The starting design is an antibody Fv that sits against a mostly helical surface of the CRISPR-associated endoribonuclease Cas2 from Bacillota.

Target sequence: MLVLVVYDINTKFKHGEKRLLKIGQKCHSYGRRVQNSTYECIVDQSEYLKLKKAILDIIEMEVDSVRFYNLGKNYRTKIEVYGLDNGIDVDDNLIF

Starting design: VH: QITLKESGPTLVKPTQTLTLTCTVSGFSLTRYQVHWIRQPPGKALEWLGVIFPDGSALYNAAFMSRLTITKDNSKNQVVLTMNNMDPVDTATYYCARIDNGLSFLAYWGQGTLVTVSS VL: DIQMTQSPSSLSASVGDRVTITCKASQDISDDLAWYQQKPGKAPKLLIYDASSRHTGVPDRFSGSGYGTDFTFTISSLQPEDIATYFCQQDYSSLYTFGQGTKLEIK

Predicted starting complex, target first:
């Protein structure tokens, strides 16, 4: 399934730049960055729970926000892209 | 003030099911995850699992066949259920929470010793 | 699983001594490491997070360092109240794992 992860980290609050770096690193292990602070992650249920723990371990609940959108298995029919598309399909990361 | 407190039986017979309750105060279970950890006497801590705000749970693979974590948000309670207890499961059981933004367990209950014996 | 190996398993030192404990991870864990103090019959207390940052209210005699696989915890001047077991924990993976601990005693 595809899970869209959208986050807004308050980098002006204590350790915010480190949290932003770490959350991006965790998301990159499961998916690709399609916009600033937005990842498309291809995961099964077990991987999703691991991703959720990794992100919720990092965020500062009082000043950060994160949203998880589960687009399911047939996610391509639910996504429209206009303009510059810096995003790639999950297998584009195999380019040598 | 953030507090967590474990409660339940202190003695369980082999093959029985353990049920422990963690009662929390000073934070909402709809916003924060709660972890369960155990410590066999004289041994290292073992992470058992976590329950997320949405009620889903992630378990340590070594325990997931007999471990269930649930919660009741309105009662501020997290419940650990572990089936088929064995004397090797004798340990102090803790519930704990991360400190906001630190990723590490800063708030711990006092722990409850569970002895598994005939 | 990421295994955490501590050294030494026990240590005896005098008040005022510098105490050093090491923790090795079985793989690179960046700085995703914490140090805890546990006194007999008590819950663990978080001292150091992210390898080197002191948690709120922790005395400055406690410090940590390291990155990757090799980590060090130091008490700069041992105090009588520092009698405890000290252990590390990694948060690099979804499965938290803990070192076996170092029992610290005062001579």
């Amino acid at each position: 399934m595809l899970v869209l992860v959208v986050y807004d980290i308050n980098t002006k609050f204590k350790h915010g730049e480190k949290r932003l770096l770490k959350i991006g690193q965790k998301c990159h292990s499961y998916g690709r960055r399609v916009q600033n602070s937005t990842y498309e992650c291809i995961v099964d249920q077990s991987e999703y729970l691991k991703l959720k723990k990794a992100i919720l371990d990092i965020i500062e609940m009082e000043v950060d926000s994160v949203r998880f959108y589960n687009l399911g298995k047939n996610y391509r029919t639910k996504i429209e892209v206009y303009g510059l598309d810096n995003g790639i399909d999950v297998d584009d990361n195999l380019i040598f | 003030q953030i507090t967590l407190k474990e409660s339940g039986p202190t003695l369980v017979k082999p093959t029985q099911t353990l049920t422990l309750t963690c009662t929390v105060s000073g934070f909402s279970l709809t916003r924060y995850q709660v972890h369960w950890i155990r410590q066999p006497p004289g041994k290292a801590l073992e992470w058992l699992g976590v329950i997320f705000p949405d009620g889903s749970a992630l378990y340590n693979a070594a325990f997931m066949s007999r471990l269930t974590i649930t919660k009741d948000n309105s009662k501020n309670q997290v419940v650990l259920t572990m089936n088929n207890m064995d004397p090797v499961d004798t340990a102090t059981y803790y519930c704990a929470r991360i400190d906001n933004g630190l990723s590490f367990l800063a708030y711990w209950g006092q722990g409850t010793l569970v002895t598994v014996s005939s | 699983d990421i295994q955490m190996t501590q050294s030494p398993s026990s240590l005896s030192a005098s008040v005022g001594d510098r105490v050093t404990i090491t923790c090795k991870a079985s793989q690179d864990i960046s700085d995703d490491l914490a140090w805890y103090q546990q006194k007999p019959g008590k819950a663990p207390k978080l001292l150091i997070y992210d390898a080197s940052s002191r948690h709120t209210g922790v005395p400055d005699r406690f410090s940590g360092s390291g990155y990757g696989t090799d980590f060090t915890f130091t008490i700069s001047s041992l105090q009588p109240e520092d009698i405890a077991t000290y252990f590390c924990q990694q948060d690099y993976s979804s499965l938290y794992t803990f070192g076996q601990g170092t029992k610290l005693e005062i001579k």

Residues are numbered sequentially along each chain, not by an antibody scheme. CDR-H2 covers the target helix from L49 to L56, while CDR-H1 and CDR-H3 meet target D57 and the loop that follows it. Aspartates in VL pair with target K18 and K22, and CDR-L3 reaches target K26, K50, K53 and D57. Every structure and effect on binding described here is computed rather than measured.

## Step 1: VH G101S

Status of VH G101S: predicted affinity falls below that of the starting design. In CDR-H3, G101 makes a backbone-to-backbone hydrogen bond with target I59. The serine variant cannot be placed reliably, so its contacts are unknown. The loop may need glycine's small size or flexibility to lie against the target, and glycine stays.

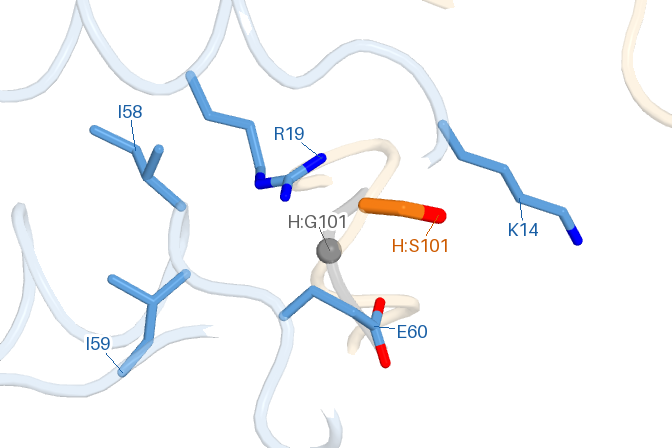
VH G101S near target I58, I59 and E60, with the old side chain in gray, the new one in orange and target residues in blue. Throughout, dashed lines are the polar contacts of just the one model drawn; the description keeps to bonds found in a majority of the models.

## Step 2: VH Y32H

With VH Y32H, the complex is predicted to form about as readily as before. The CDR-H1 tyrosine rests against target M61 and hydrogen-bonds to target E62. Histidine keeps only the M61 contact, which suggests that a ring against the methionine matters more than the hydrogen bond. The mutation is not carried forward.

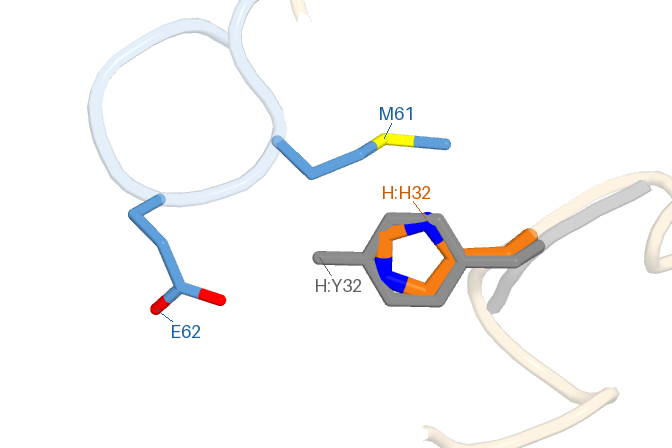
VH Y32H beside target M61 and E62.

## Step 3: VH F52W

Here is what VH F52W does to this binder: it sharply lowers predicted affinity. F52 in CDR-H2 nestles among target L49, K52, K53 and L56, where leucines and the aliphatic stems of lysines offer a nonpolar patch. Tryptophan leaves the binding arrangement uncertain, perhaps because its larger ring does not fit there. Phenylalanine stays.

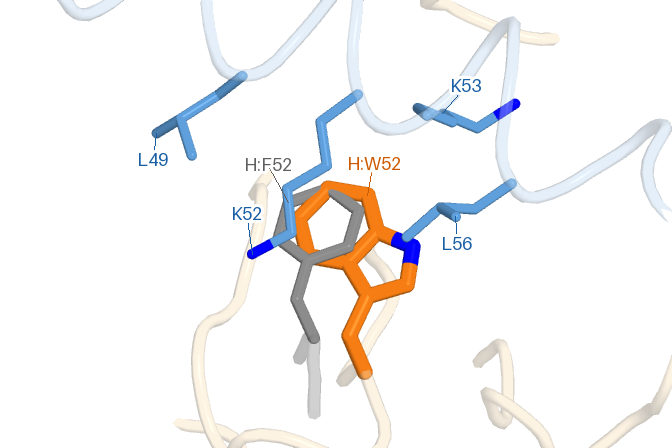
VH F52W with target L49, K52, K53 and L56.

## Step 4: VH N100F

Status of VH N100F: predicted affinity stays about level. The CDR-H3 asparagine touches target E60 and hydrogen-bonds to it, whereas phenylalanine lies against target K14 and E60. Elsewhere, gains such as a salt bridge from VH R31 to target E62 come with losses such as the backbone bond from VH G101 to target I59. These changes may cancel out, and the mutation is not kept.

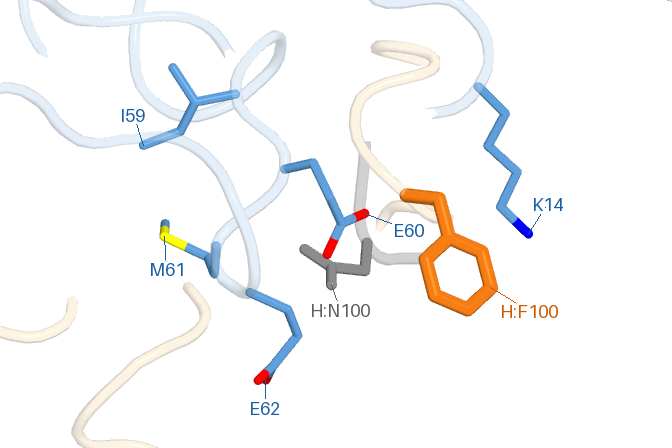
VH N100F with target K14 and the stretch from I59 to E62.

## Step 5: VH G101D

With VH G101D, the complex is predicted to form far less readily. No dependable placement emerges to show what becomes of the backbone bond to target I59. As with serine, adding a side chain may crowd or strain the loop, and a negative charge near target E60 could add to the cost. Glycine again stays.

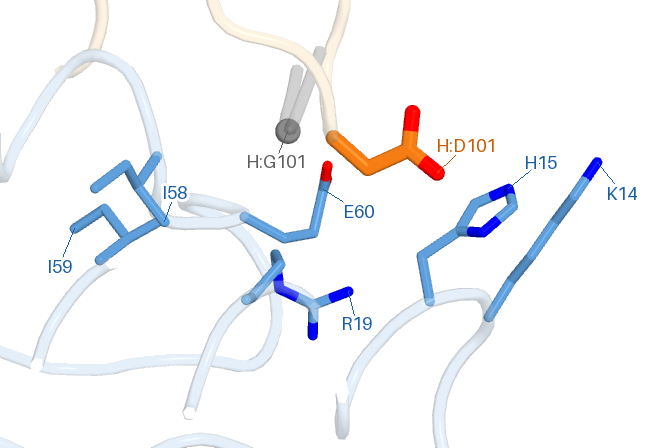
VH G101D among target K14, H15, R19, I58, I59 and E60.

## Step 6: VH S56V

VH S56V leaves this binder's predicted affinity essentially unchanged. This CDR-H2 position trades a hydrogen bond to target K52 for nonpolar contact with target L49. VH V50 and VL S94 gain contacts with the same helix, while VH G101 loses its bond to target I59. Either small side chain seems acceptable, and the starting design remains the best design so far.

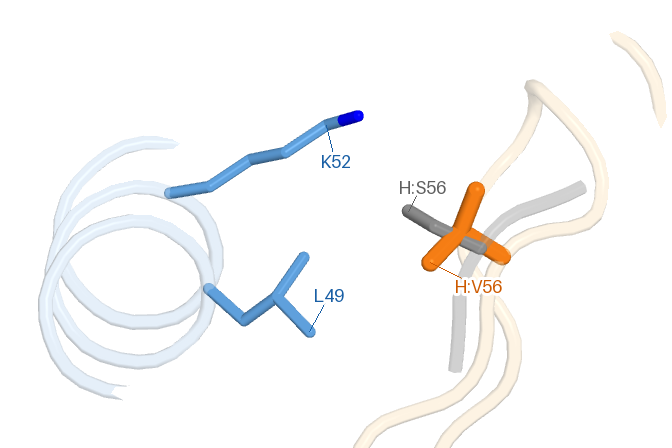
VH S56V beside target L49 and K52.

## Step 7: VH F52E

Status of VH F52E: predicted affinity drops far below that of the best design so far. Glutamate could in principle pair with target K52 or K53, but the variant yields no trustworthy arrangement on the target. The likely cost is losing the ring that covers those lysines' stems and target L49 and L56. The mutation is dropped.

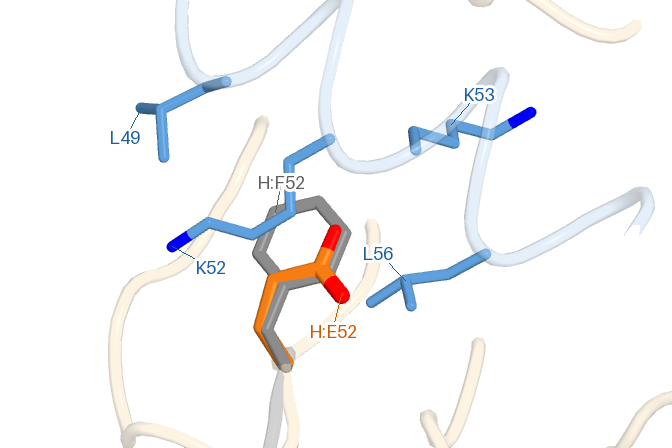
VH F52E, laid onto the earlier design's pose, with target L49, K52, K53 and L56.

## Step 8: VL S30R

With VL S30R, the complex is predicted to form more readily. The CDR-L1 serine has no lasting contact with the target, while the longer arginine reaches target Q25 and lies against it. VL S94 also gains a hydrogen bond to the backbone of target K50, and VL D50 loses its salt bridge to target K18. Arginine forms no salt bridge of its own, so added reach is the more plausible benefit. This becomes the best design so far.

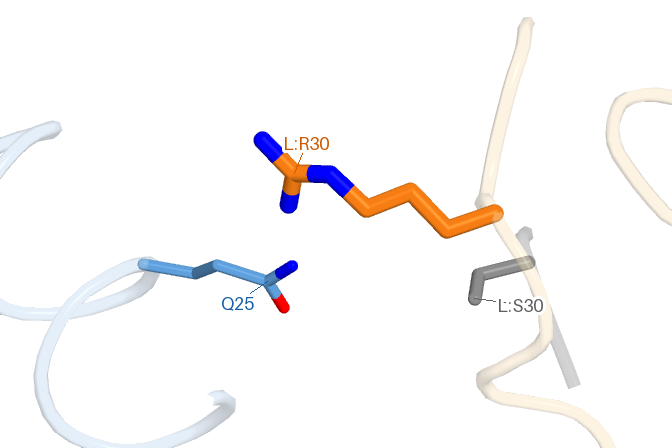
VL S30R beside target Q25.

## Step 9: VH N100R

Here is what VH N100R does: it greatly lowers predicted affinity. Arginine keeps the asparagine's contact with target E60 and adds a salt bridge to it, and VH Q33 gains contact with target L56. These changes look favorable and do not explain the result, so a new salt bridge is no guarantee of improvement. Asparagine stays.

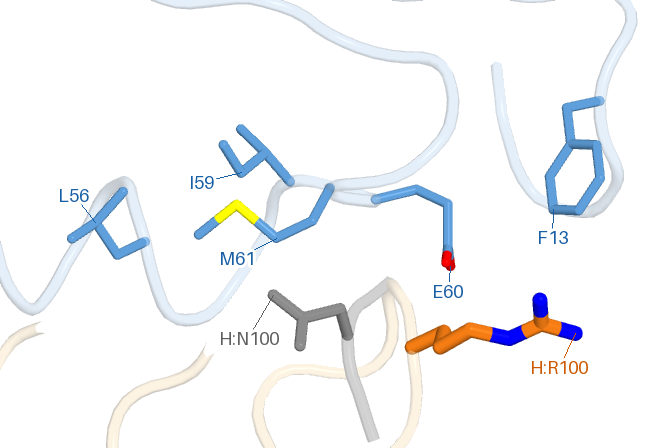
VH N100R with target F13, L56, I59, E60 and M61.

## Step 10: VH Q33F

Status of VH Q33F: predicted affinity is lower than in the best design so far. The CDR-H1 glutamine hydrogen-bonds to target D57, whereas phenylalanine leans on target K53 and L56. VH R31, W47 and S56 also lose their contacts with target M61, K53 and K52, respectively. The new packing apparently cannot make up for depriving D57 of a polar partner and disturbing the neighbors, and glutamine stays.

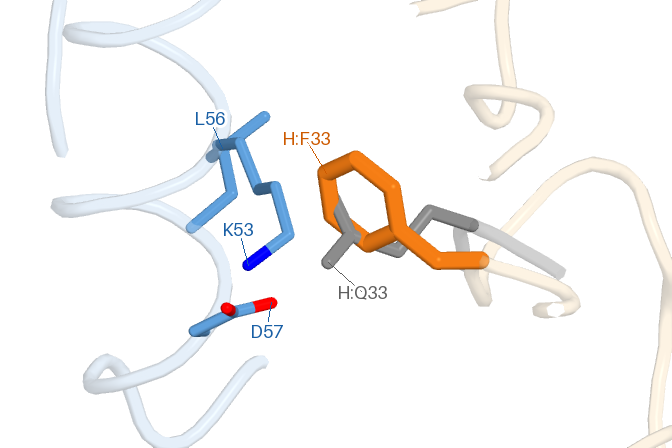
VH Q33F with target K53, L56 and D57.

## Step 11: VL Y96W

With VL Y96W, the complex is expected to form more readily. The CDR-L3 tyrosine touches target K53 and hydrogen-bonds to target D57. Tryptophan gives up that bond and lies against both residues. VH Q33 and L102 gain contact with target L56 and H15, respectively, while VL D31 loses its salt bridge to target K22. The broader ring may fill this space better, and it is carried forward with VL S30R.

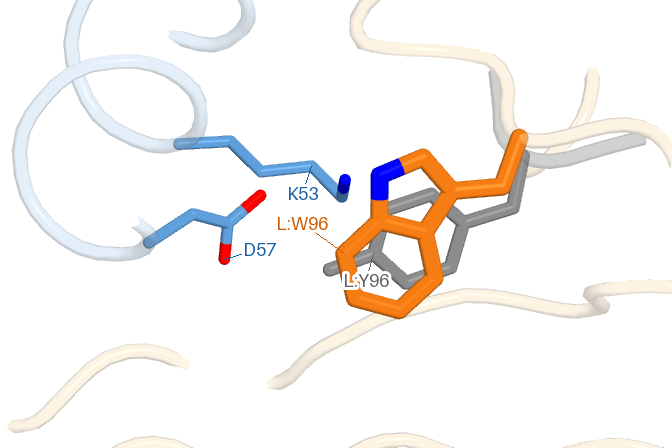
VL Y96W beside target K53 and D57.

## Step 12: VH I98V

VH I98V raises this binder's predicted affinity. Both side chains touch target D57 from CDR-H3, but valine is a carbon smaller. The gains appear nearby, where VH H35 now hydrogen-bonds to target D57 and VH Q33 to the backbone of target L56. Trimming the side chain plausibly lets these polar groups settle closer to the helix. The mutation joins the best design so far.

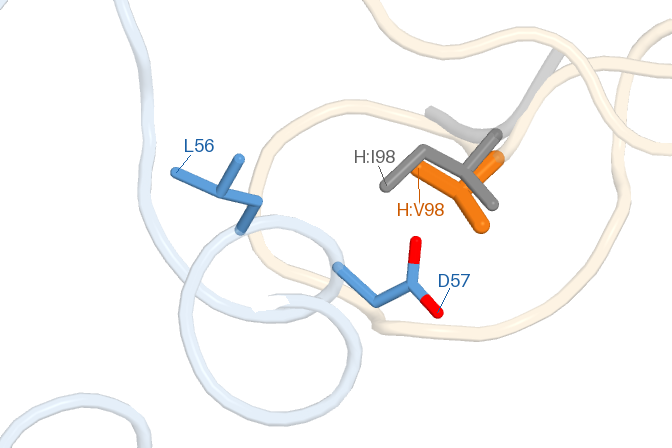
VH I98V beside target L56 and D57.

## Step 13: VH F52Q

Status of VH F52Q: predicted affinity is greatly diminished. Glutamine hydrogen-bonds to the backbone of target L49 and still touches target K52, but the ring's packing against target L49, K53 and L56 is gone. Hydrogen bonds also shift in CDR-H3, where VH S103 loses its backbone bond to target D57. Taken with tryptophan and glutamate, this suggests that the patch needs both the size and the nonpolar face of phenylalanine, which stays.

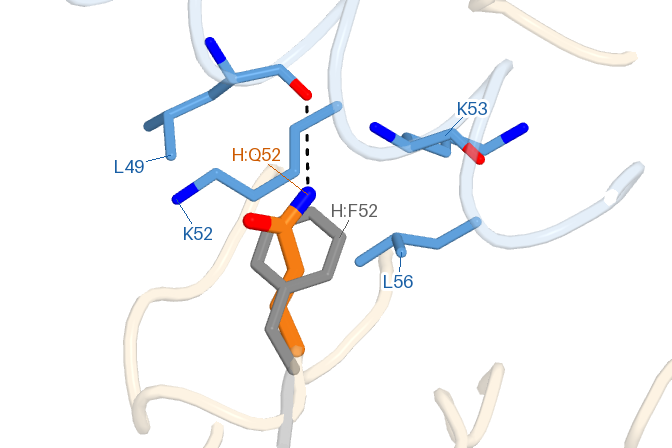
VH F52Q with target L49, K52, K53 and L56.

## Step 14: VH L102V

With VH L102V, the complex is predicted to form about as readily. The CDR-H3 leucine rests on target H15, which the shorter valine only grazes. VH N100 swaps its hydrogen bond to target E60 for bonds to the backbone of target L56 and I59, VH S103 loses its hold on target D57, and VH D99 nears the like-charged target E60. The loop seems to rearrange at little net cost, and leucine stays.

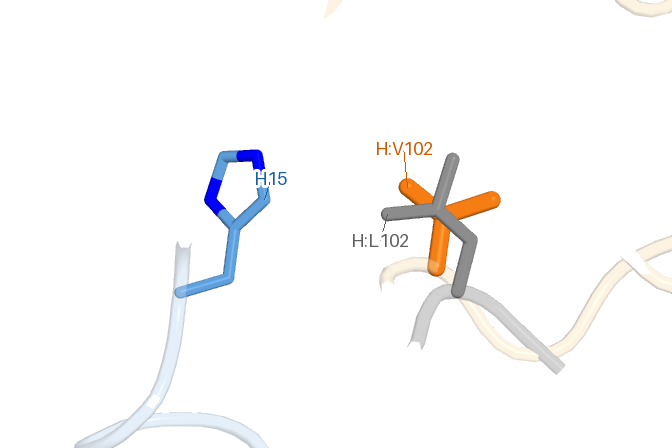
VH L102V beside target H15.

## Step 15: VL D31T

Here is what VL D31T does: it keeps predicted affinity roughly unchanged. The CDR-L1 aspartate forms a salt bridge with target K18, while threonine makes no persistent contact. The bridge from VL D32 to target K22 disappears too. These charge pairs seem to contribute little, perhaps because water competes for them. The mutation is not kept.

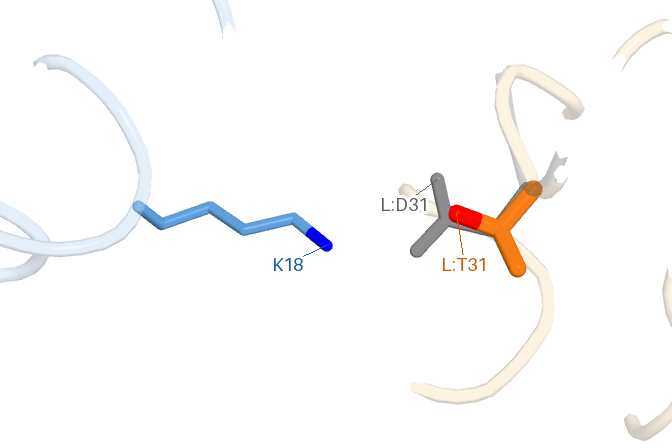
VL D31T beside target K18.

## Step 16: VH N100Y

Status of VH N100Y: predicted affinity is close to that of the best design so far. Tyrosine stays against target E60 but lacks the asparagine's hydrogen bond. As with phenylalanine, a neutral ring is tolerated, suggesting that this bond is dispensable. Asparagine is retained.

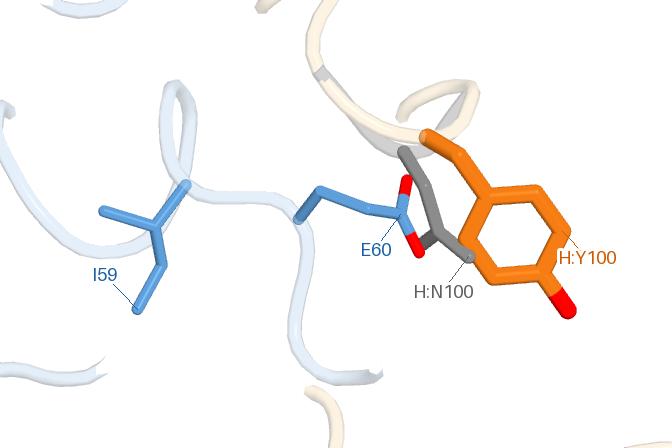
VH N100Y beside target I59 and E60.

## The final design

The best design overall carries VH I98V and VL S30R/Y96W. It is predicted to bind far better than the starting design, and its interface is modelled with confidence.

Final design: VH: QITLKESGPTLVKPTQTLTLTCTVSGFSLTRYQVHWIRQPPGKALEWLGVIFPDGSALYNAAFMSRLTITKDNSKNQVVLTMNNMDPVDTATYYCARVDNGLSFLAYWGQGTLVTVSS VL: DIQMTQSPSSLSASVGDRVTITCKASQDIRDDLAWYQQKPGKAPKLLIYDASSRHTGVPDRFSGSGYGTDFTFTISSLQPEDIATYFCQQDYSSLWTFGQGTKLEIK

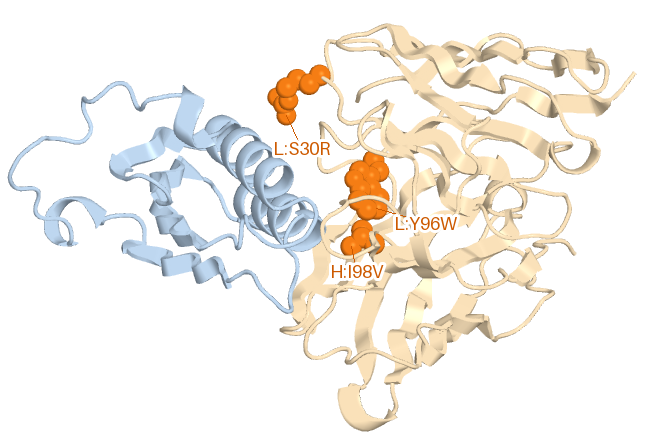
The whole final complex, with the target in pale blue, the binder in pale orange and the side chains that differ from the start as orange spheres.

## What this target wants

The predictions favor a close fit around the target helix from L49 to D57. Phenylalanine at VH 52 suits its nonpolar patch, and every replacement tried there fares far worse. Around target D57, they favor hydrogen-bond partners at VH Q33 and H35, a compact valine at VH 98 and a broad tryptophan at VL 96 that also covers target K53. Glycine is preferred at VH 101, where CDR-H3 meets the target backbone, and a long arginine at VL 30 extends the interface to target Q25.

VH 32, 56 and 102 and VL 31 tolerate the replacements tried without gaining from them, and VH 100 accepts asparagine or a neutral aromatic ring. The predictions argue against enlarging VH F52 or making it polar, adding a side chain at VH 101, putting phenylalanine at VH 33, or putting arginine at VH 100, even though it pairs with target E60.